# Side-chain preferences at an antibody interface with mouse CEACAM5

A glutamate stands out at this site on the Ig-like V-type domain of the mouse cell adhesion molecule CEACAM5, placing a negative charge beside a patch of aromatic and aliphatic side chains. The binder is an antibody Fv. All structures and binding effects described here come from prediction, not laboratory measurement.

Target sequence: GESVLLLVHNLPKNLQSLFWYKGVIAEEKSELIQHIIATSSSLPGPAHSGRETVYSNGSLLLQRVMQNDTGFYTLLTMSTDLKDEIAHVQLQ

Starting design: VH: EVQLVQSGAEVKKPGSSVKVSCKASGYPFYLHAIHWVRQAPGQGLEWIGEIETRDGEPKYNQKFKDRATLTVDKSTSTAYMELSSLRSEDTAVYYCARDLGPYLDYGLAVWGQGTLVTVSS VL: DIQMTQSPSSVSASVGDRVTITCKASQSVYDDLAWYQQKPGKSPKLLIYKVGNLFSGVPSRFSDSGSGTDFTLTISSLQPEDFATYFCQQAYSSPWTFGGGTKVEIK

Modelled complex:
């Protein structure tokens, strides 16, 4: 397949890092990739497939999309003041 | 909401051990270190150590290294601190606390309610 | 270990007063210093971390300054809920160490 960009609205101003997960639960085994704002670097998680790129605006690019990639993805944003936020994005 | 809930107060005899639990909720447990800090009556706060919850790797204040054991159970999102060979001067409130976030080793943002451990004969 | 020395050990003050608490490290901790508030029977609460970073929900009357070895916490206009014990803590090196505390009491 094609590449798909999962878009994000309203990132926190004091964002420290963000994490993308496959599914609706932000758990370790489902972690795809994390992005660290201060260093502009990304770290793969246990579920990383080599097809994921995350941008500083929080968007997730998923390359070579396959049928089993459909479903929900979870974005966890972490700020320096304990205001973690969770958003869900559906890939159809 | 982010919470750390500790086990209840304990009364122990000298020479015994105590194990305090710290149940985390409201956040992905694997993303934060858990620290342990104690406060004896009439004294300040004393850092015992920390444990990286992702891999269970502890770091200890050298003062406690031979007697303290920090562990985690990822399946229950629970951290534990065990202190052995208890003495009367170990009487204190023991706190678990969570850091600010990954790579934010600047302070302790969330604290448990504390566990009073009394060591007396 | 880096020793953290707080002064004064206590201060008597009235509502509306400016209160200043100092903290001195035995060696440089750069700006890796945090301040906590603790009320009797309660857990400490983080006020400020990495000098100048006010934690979420903490009123703006709390501020700090300093770098290296000398640090100051200021409460610009003391409120009734501010009567508590305050601790500094260096987060520069292991083991993390705390100051001895400063009790702010009603005059």
């Amino acid at each position: 397949g094609e590449s798909v960009l999962l878009l994000v609205h309203n990132l926190p101003k004091n964002l420290q890092s963000l994490f993308w997960y496959k599914g609706v639960i932000a758990e370790e085994k489902s972690e795809l990739i994390q992005h660290i704002i201060a260093t502009s670097s990304s770290l793969p998680g246990p579920a990383h497939s080599g097809r994921e790129t995350v941008y500083s605006n929080g968007s997730l690019l998923l390359q070579r999309v396959m049928q089993n990639d459909t479903g929900f993805y979870t974005l966890l944003t972490m700020s320096t003041d304990l205001k973690d936020e969770i958003a869900h994005v559906q890939l159809q | 909401e982010v919470q750390l809930v500790q086990s209840g107060a304990e009364v122990k005899k000298p020479g015994s051990s105590v194990k305090v639990s710290c149940k985390a909720s409201g956040y992905p447990f694997y993303l934060h270190a858990i620290h342990w800090v104690r406060q004896a009556p009439g004294q300040g706060l004393e850092w015992i150590g920390e444990i990286e919850t992702r891999d269970g790797e502890p770091k200890y204040n050298q003062k406690f290294k031979d007697r303290a054991t920090l562990t985690v159970d990822k399946s229950t999102s629970t951290a534990y601190m065990e202190l052995s060979s208890l003495r009367s001067e170990d009487t204190a409130v023991y706190y678990c606390a969570r850091d600010l976030g990954p790579y934010l080793d600047y302070g302790l943002a969330v604290w448990g309610q504390g566990t009073l451990v009394t060591v007396s004969s | 270990d880096i020793q953290m020395t707080q002064s004064p050990s206590s201060v008597s003050a009235s509502v509306g007063d400016r209160v200043t608490i100092t903290c001195k490290a035995s060696q440089s901790v750069y700006d890796d210093l945090a301040w906590y508030q603790q009320k009797p029977g309660k857990s400490p609460k983080l006020l400020i971390y990495k000098v100048g970073n006010l934690f979420s929900g903490v009123p703006s009357r709390f501020s700090d300054s300093g770098s290296g070895t000398d640090f100051t916490l200021t409460i610009s206009s003391l409120q009734p809920e501010d009567f508590a014990t305050y601790f500094c803590q260096q987060a520069y090196s292991s083991p993390w160490t705390f100051g001895g505390g400063t009790k702010v009491e009603i005059k």

Binder residues carry H: for the heavy chain or L: for the light chain, and target residues have no prefix. Numbering is sequential along each chain.

In the starting design, target Glu31 meets H:Tyr30 and H:Arg54, while the heavy-chain loops cover Phe19, Ile36 and Met78. The light chain lies against the loop from Thr80 to Leu82. Each trial mutates the baseline, meaning the best design so far, and is compared with it.

## The Leu82 loop and the surroundings of Glu31

Trial 1 puts methionine in place of H:Arg98, and predicted binding falls below the baseline. The arginine, at the base of CDR-H3, only grazes Leu82, yet the variant cannot be placed reliably on the target. So slight a contact does not explain the loss; the arginine may instead support the loop's shape.

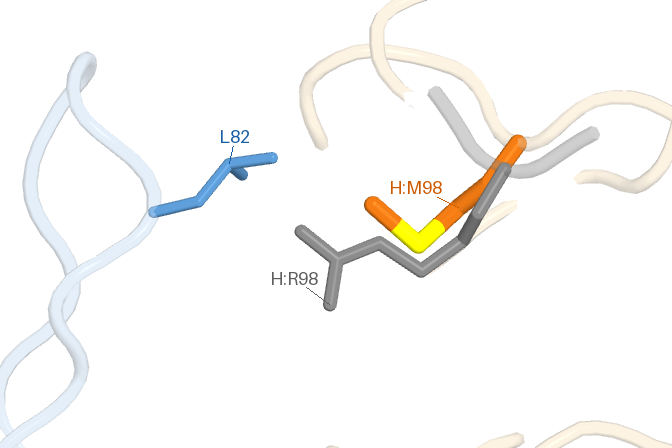
Methionine in place of H:Arg98 near Leu82, with the old side chain gray, the new one orange and the target residue blue. Each close-up shows one of several predicted models, with close polar atoms joined by dashes; the description keeps to bonds found in a majority of the models.

With lysine in place of H:Leu31, the binder in trial 2 is expected to bind far less avidly. This CDR-H1 leucine rests on Phe19, whereas the lysine variant has no dependable binding geometry. Burying a charge against an aromatic, nonpolar surface is probably costly.

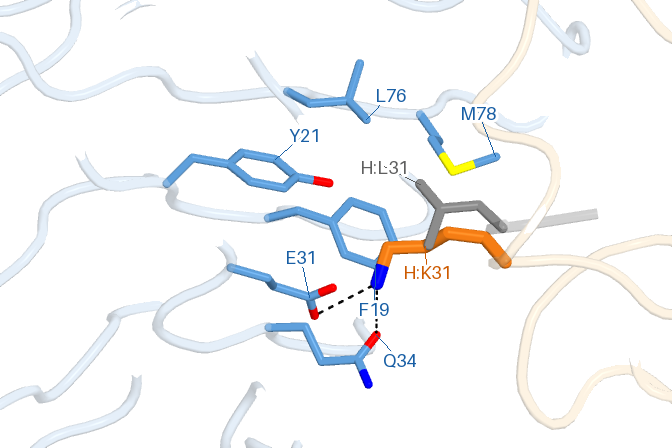
Lysine in place of H:Leu31, with target Phe19, Leu76 and Met78.

Proline in place of H:Tyr30, in trial 3, would on this prediction make binding much weaker. The tyrosine hydrogen-bonds to Tyr21 and Glu31 and lies against Glu28 and Glu31. Proline has neither its hydroxyl nor its reach, which may be why the modelled complex becomes uncertain.

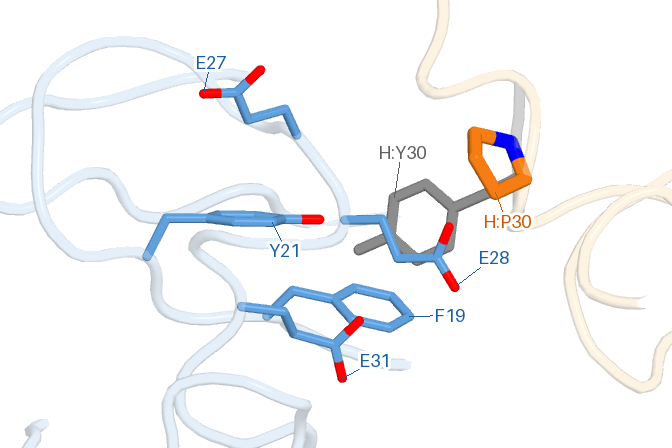
Proline in place of H:Tyr30, overlaid on the baseline pose beside target Tyr21, Glu28 and Glu31.

Trial 4 combines serine in place of H:Arg98 with tyrosine in place of L:Ser56, yielding a binder predicted to grip far less firmly. The original residues brush Leu82 and touch Asp81, respectively; the variant's placement is unresolved. Lost loop support or crowding at CDR-L2 could contribute, but the two are not separated.

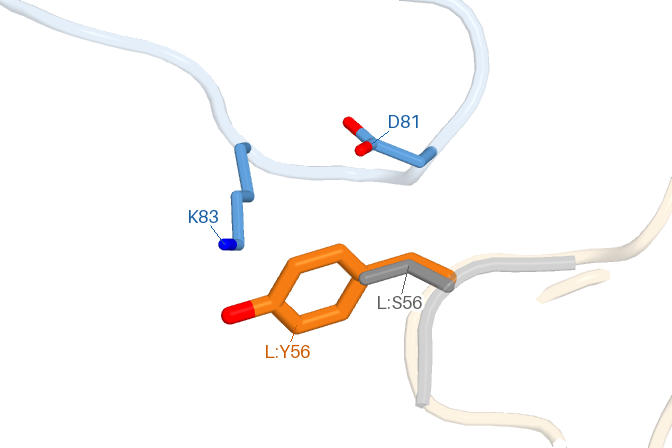
Tyrosine in place of L:Ser56, overlaid on the baseline pose beside target Asp81 and Lys83.

In trial 5, tyrosine in place of H:Arg54 is predicted to render the binder less potent. The CDR-H2 arginine forms a salt bridge with Glu31, which a neutral ring cannot reproduce. No trustworthy complex emerges, suggesting that the charge pairing matters.

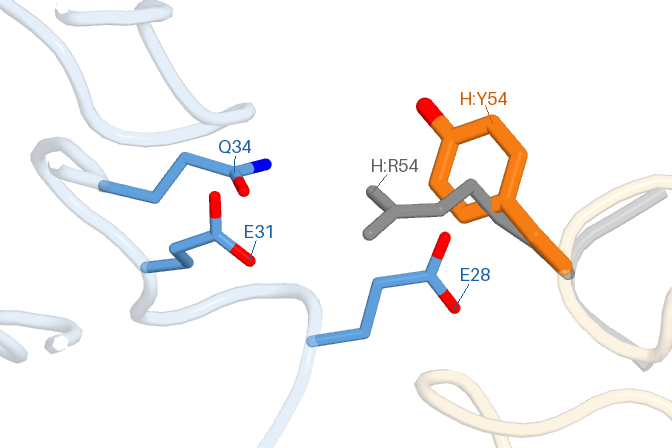
Tyrosine in place of H:Arg54, with target Glu28, Glu31 and Gln34.

## The Gln16 strand and the acidic edge

Trial 6 introduces tyrosine in place of both H:Leu104 and L:Phe55, and the prediction places the pair about level with the baseline, which is retained. H:Tyr104 meets Gln16 as the leucine does, and L:Tyr55 preserves the contact with Leu82. Both sites appear to have room for the change.

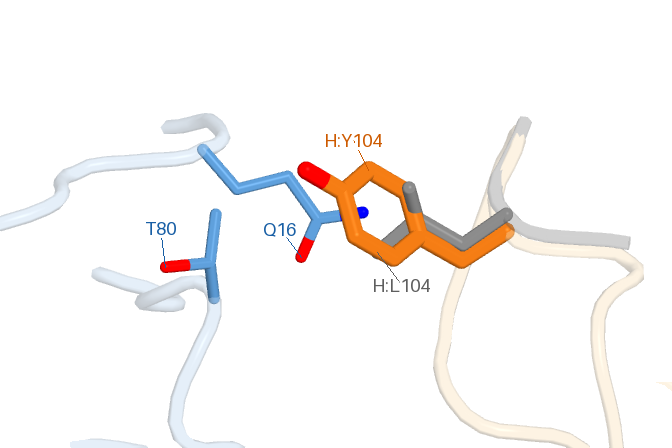
Tyrosine in place of H:Leu104, with target Gln16 and Thr80.

With tyrosine in place of H:Pro102, the binder in trial 7 is expected to bind less avidly. The CDR-H3 proline sits against Met78 and makes a backbone hydrogen bond to Gln16. Tyrosine reaches Phe19 and Gln34 instead, an exchange that apparently fails to repay the loss.

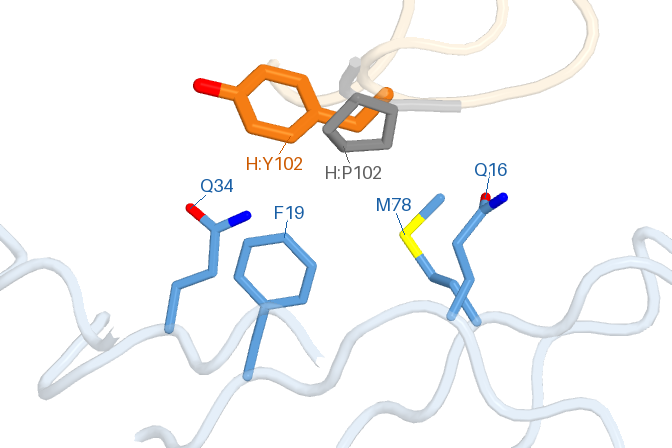
Tyrosine in place of H:Pro102, with target Gln16, Phe19, Gln34 and Met78.

In trial 8, arginine in place of H:Tyr30 and valine in place of H:Leu104 would, as modelled, make binding much weaker. The old contacts with Tyr21, Glu28, Glu31 and Gln16 give way to an ill-defined complex. A positive charge near the glutamates seems no substitute for the ring, although valine may share the blame.

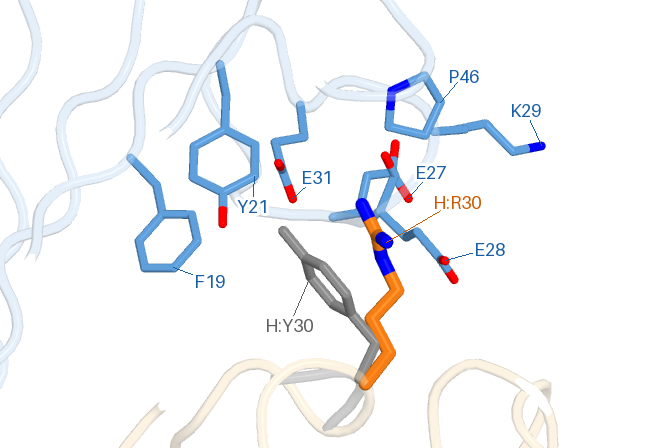
Arginine in place of H:Tyr30, overlaid on the baseline pose beside target Tyr21, Glu27, Glu28 and Glu31.

Trial 9 pairs glutamate in place of H:Tyr30 with arginine in place of L:Phe55, yielding a far looser predicted grip. The aromatic partners of Glu31 and Leu82 are both removed, and the variant's orientation is uncertain. Repulsion between glutamates and a charge against leucine are both plausible causes. The starting design remains the baseline.

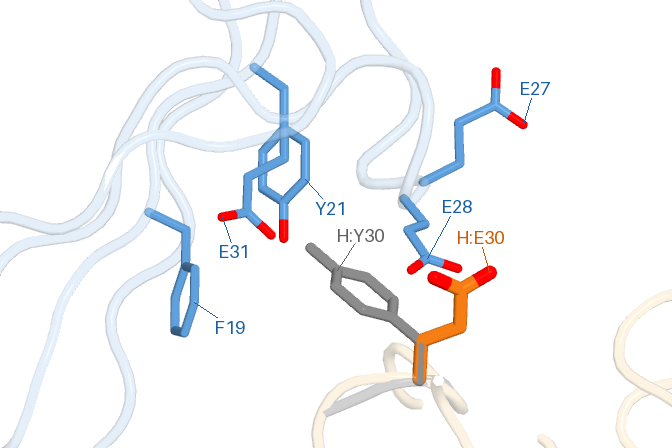
Glutamate in place of H:Tyr30, overlaid on the baseline pose beside target Tyr21, Glu28 and Glu31.

## The surface from Ala26 to Phe19

Trial 10 puts leucine in place of H:Pro28 and alanine in place of H:Thr53, and computed binding rises far above the baseline. In CDR-H1, the proline only skims Ala26 and Leu76, while leucine settles against Ala26. Position H:53 makes no persistent target contact with either side chain. Closer nonpolar packing may help, but neither mutation is tested alone. Both are carried forward.

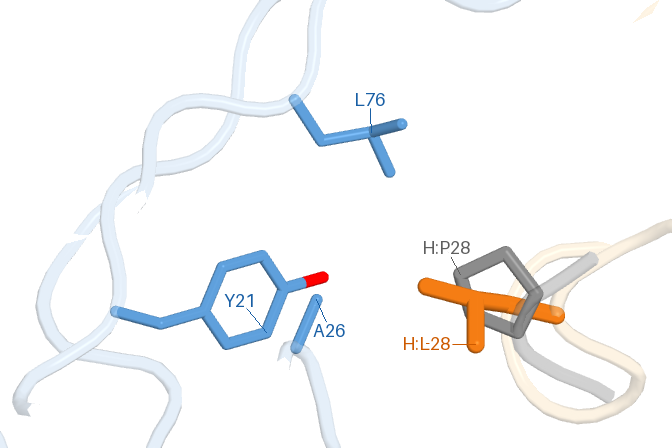
Leucine in place of H:Pro28, with target Tyr21, Ala26 and Leu76.

With methionine in place of H:Leu31 and asparagine in place of L:Ser56, the binder in trial 11 is predicted to bind less avidly. Methionine keeps Phe19 but trades Met78 for Leu76, and asparagine loses the serine's faint touch on Asp81. Either change could be responsible, and neither is kept.

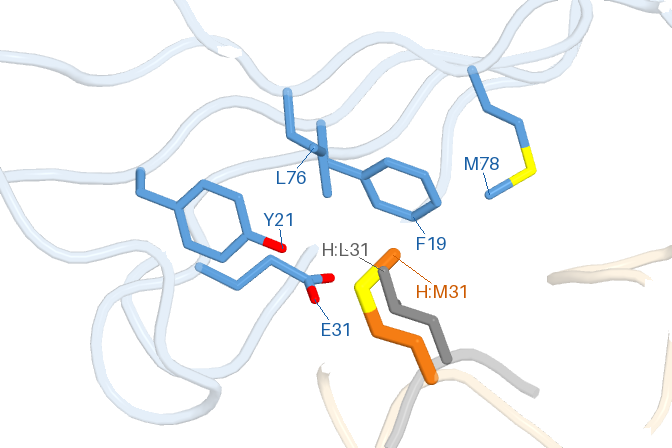
Methionine in place of H:Leu31, with target Phe19, Leu76 and Met78.

Proline in place of H:Leu31, in trial 12, would on this prediction make binding much stronger, and it enters the baseline. Proline covers Phe19 and Met78 just as leucine does, while H:Leu28 loses its contact with Ala26. The contacts therefore do not explain the gain. One possibility is that proline's restricted backbone holds CDR-H1 in a suitable shape.

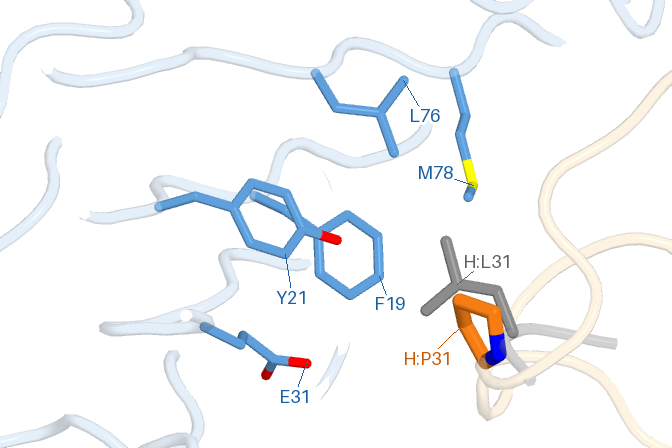
Proline in place of H:Leu31, with target Phe19, Tyr21 and Met78.

In trial 13, tryptophan in place of H:Leu28 yields a binder expected to hold the target far less firmly. The leucine now lies against Leu76, whereas the tryptophan variant finds no convincing fit. The indole is probably too bulky for this space.

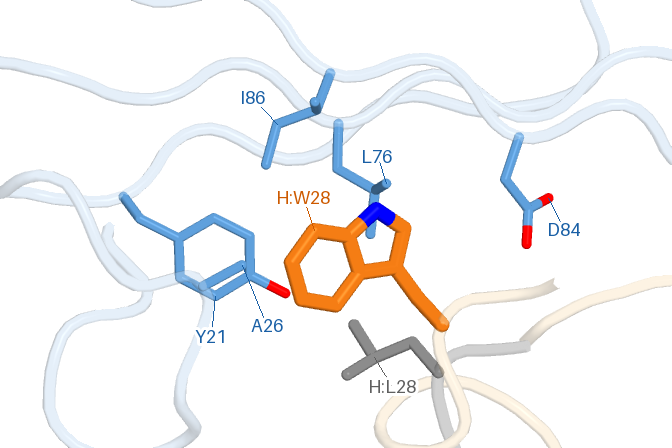
Tryptophan in place of H:Leu28, with target Tyr21, Ala26 and Leu76.

## The strands bearing Met78 and Ile36

In trial 14, leucine in place of H:Gly101 is predicted to render the binder more potent, and it is carried forward. Glycine scarcely reaches Gln16, while leucine presses against both Gln16 and Met78, plausibly filling vacant space. Nearby contacts also shift: H:His32 gains Met78, H:Leu100 gains Thr80, H:Leu104 moves from Gln16 to Ile36, and H:Pro102 loses a contact with Phe19. Part of the benefit may come from this resettling.

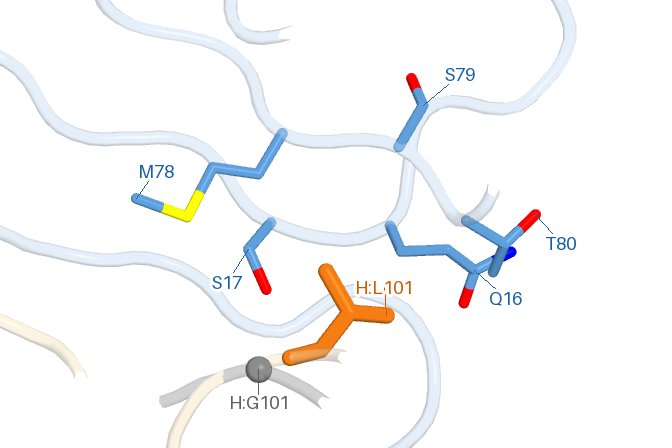
Leucine in place of H:Gly101, with target Gln16, Met78 and Thr80.

Trial 15 puts arginine in place of H:His32, and the prediction ranks it below the baseline. Arginine retains the contact with Met78 and adds a salt bridge to Asp84, while H:Tyr30 picks up Glu27. These additions do not account for the decline; the cost of desolvating and ordering a long, charged side chain may outweigh them.

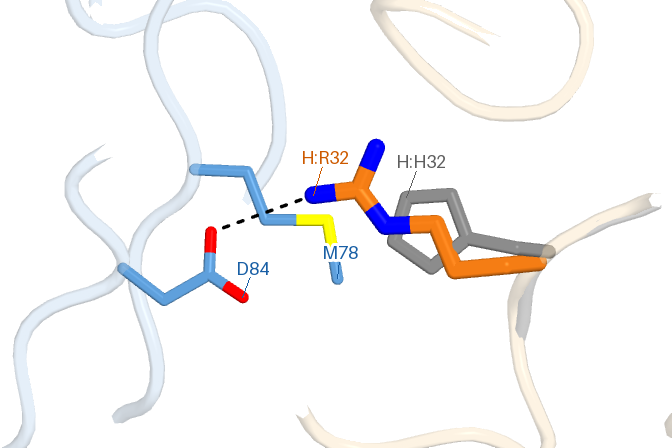
Arginine in place of H:His32, with target Met78 and Asp84.

With phenylalanine in place of H:Tyr103, the binder in trial 16 is expected to bind much as before, and the baseline stands. Either ring lies across Gln34, Ile36 and Leu43, so the hydroxyl appears to contribute little.

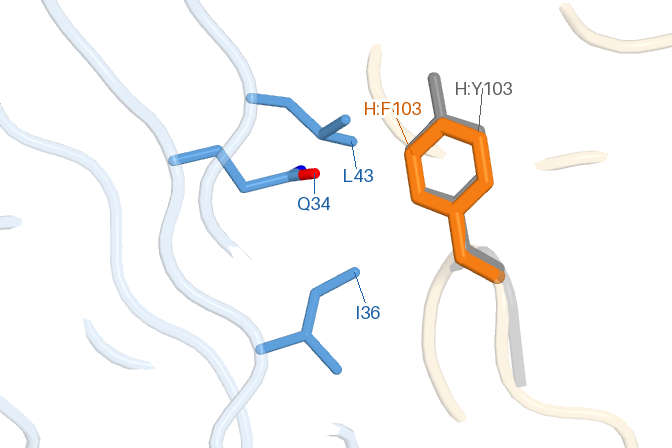
Phenylalanine in place of H:Tyr103, with target Gln34, Ile36 and Leu43.

## The interface as a whole

The best design is that of trial 14, carrying H:Leu28, H:Pro31, H:Ala53 and H:Leu101. It is predicted to bind far better than the starting design, and its interface is modelled with confidence.

Final design: VH: EVQLVQSGAEVKKPGSSVKVSCKASGYLFYPHAIHWVRQAPGQGLEWIGEIEARDGEPKYNQKFKDRATLTVDKSTSTAYMELSSLRSEDTAVYYCARDLLPYLDYGLAVWGQGTLVTVSS VL: DIQMTQSPSSVSASVGDRVTITCKASQSVYDDLAWYQQKPGKSPKLLIYKVGNLFSGVPSRFSDSGSGTDFTLTISSLQPEDFATYFCQQAYSSPWTFGGGTKVEIK

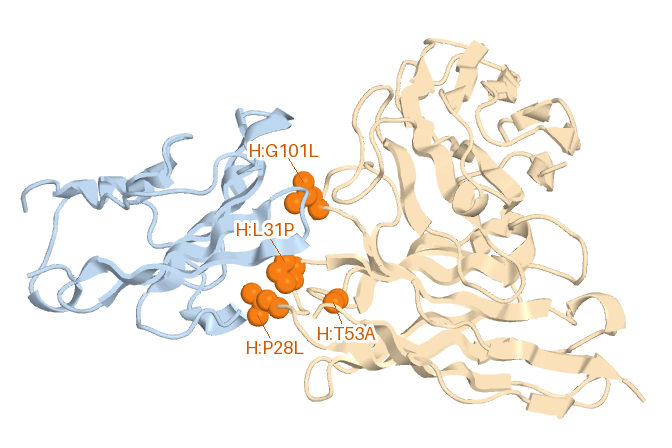
The final complex, with the target pale blue, the binder pale orange and side chains that differ from the start as orange spheres.

The predictions favor nonpolar cover over the target's strands: proline at H:31 on Phe19 and Met78, leucine at H:101 on Gln16 and Met78, and proline at H:102 on Met78, which H:His32 also touches. Tyrosine or phenylalanine serves at H:103, beside H:Leu104 on Ile36 and Ala38. Leucine at H:28 and alanine at H:53 are favored as a pair. On the target's Thr80 to Leu82 loop, H:Leu100, H:Val110, L:Tyr49 and L:Phe55 supply aliphatic and aromatic contacts.

At the acidic edge, the predictions favor tyrosine at H:30, hydrogen-bonded to Tyr21 and Glu31, and arginine at H:54, paired with Glu31. Framework H:Lys74 forms a salt bridge with Glu28, although no trial tests it.

They disfavor replacing H:Tyr30 or H:Arg98, placing long, positively charged side chains at H:31 or H:32, and introducing large aromatic rings at H:28 or H:102.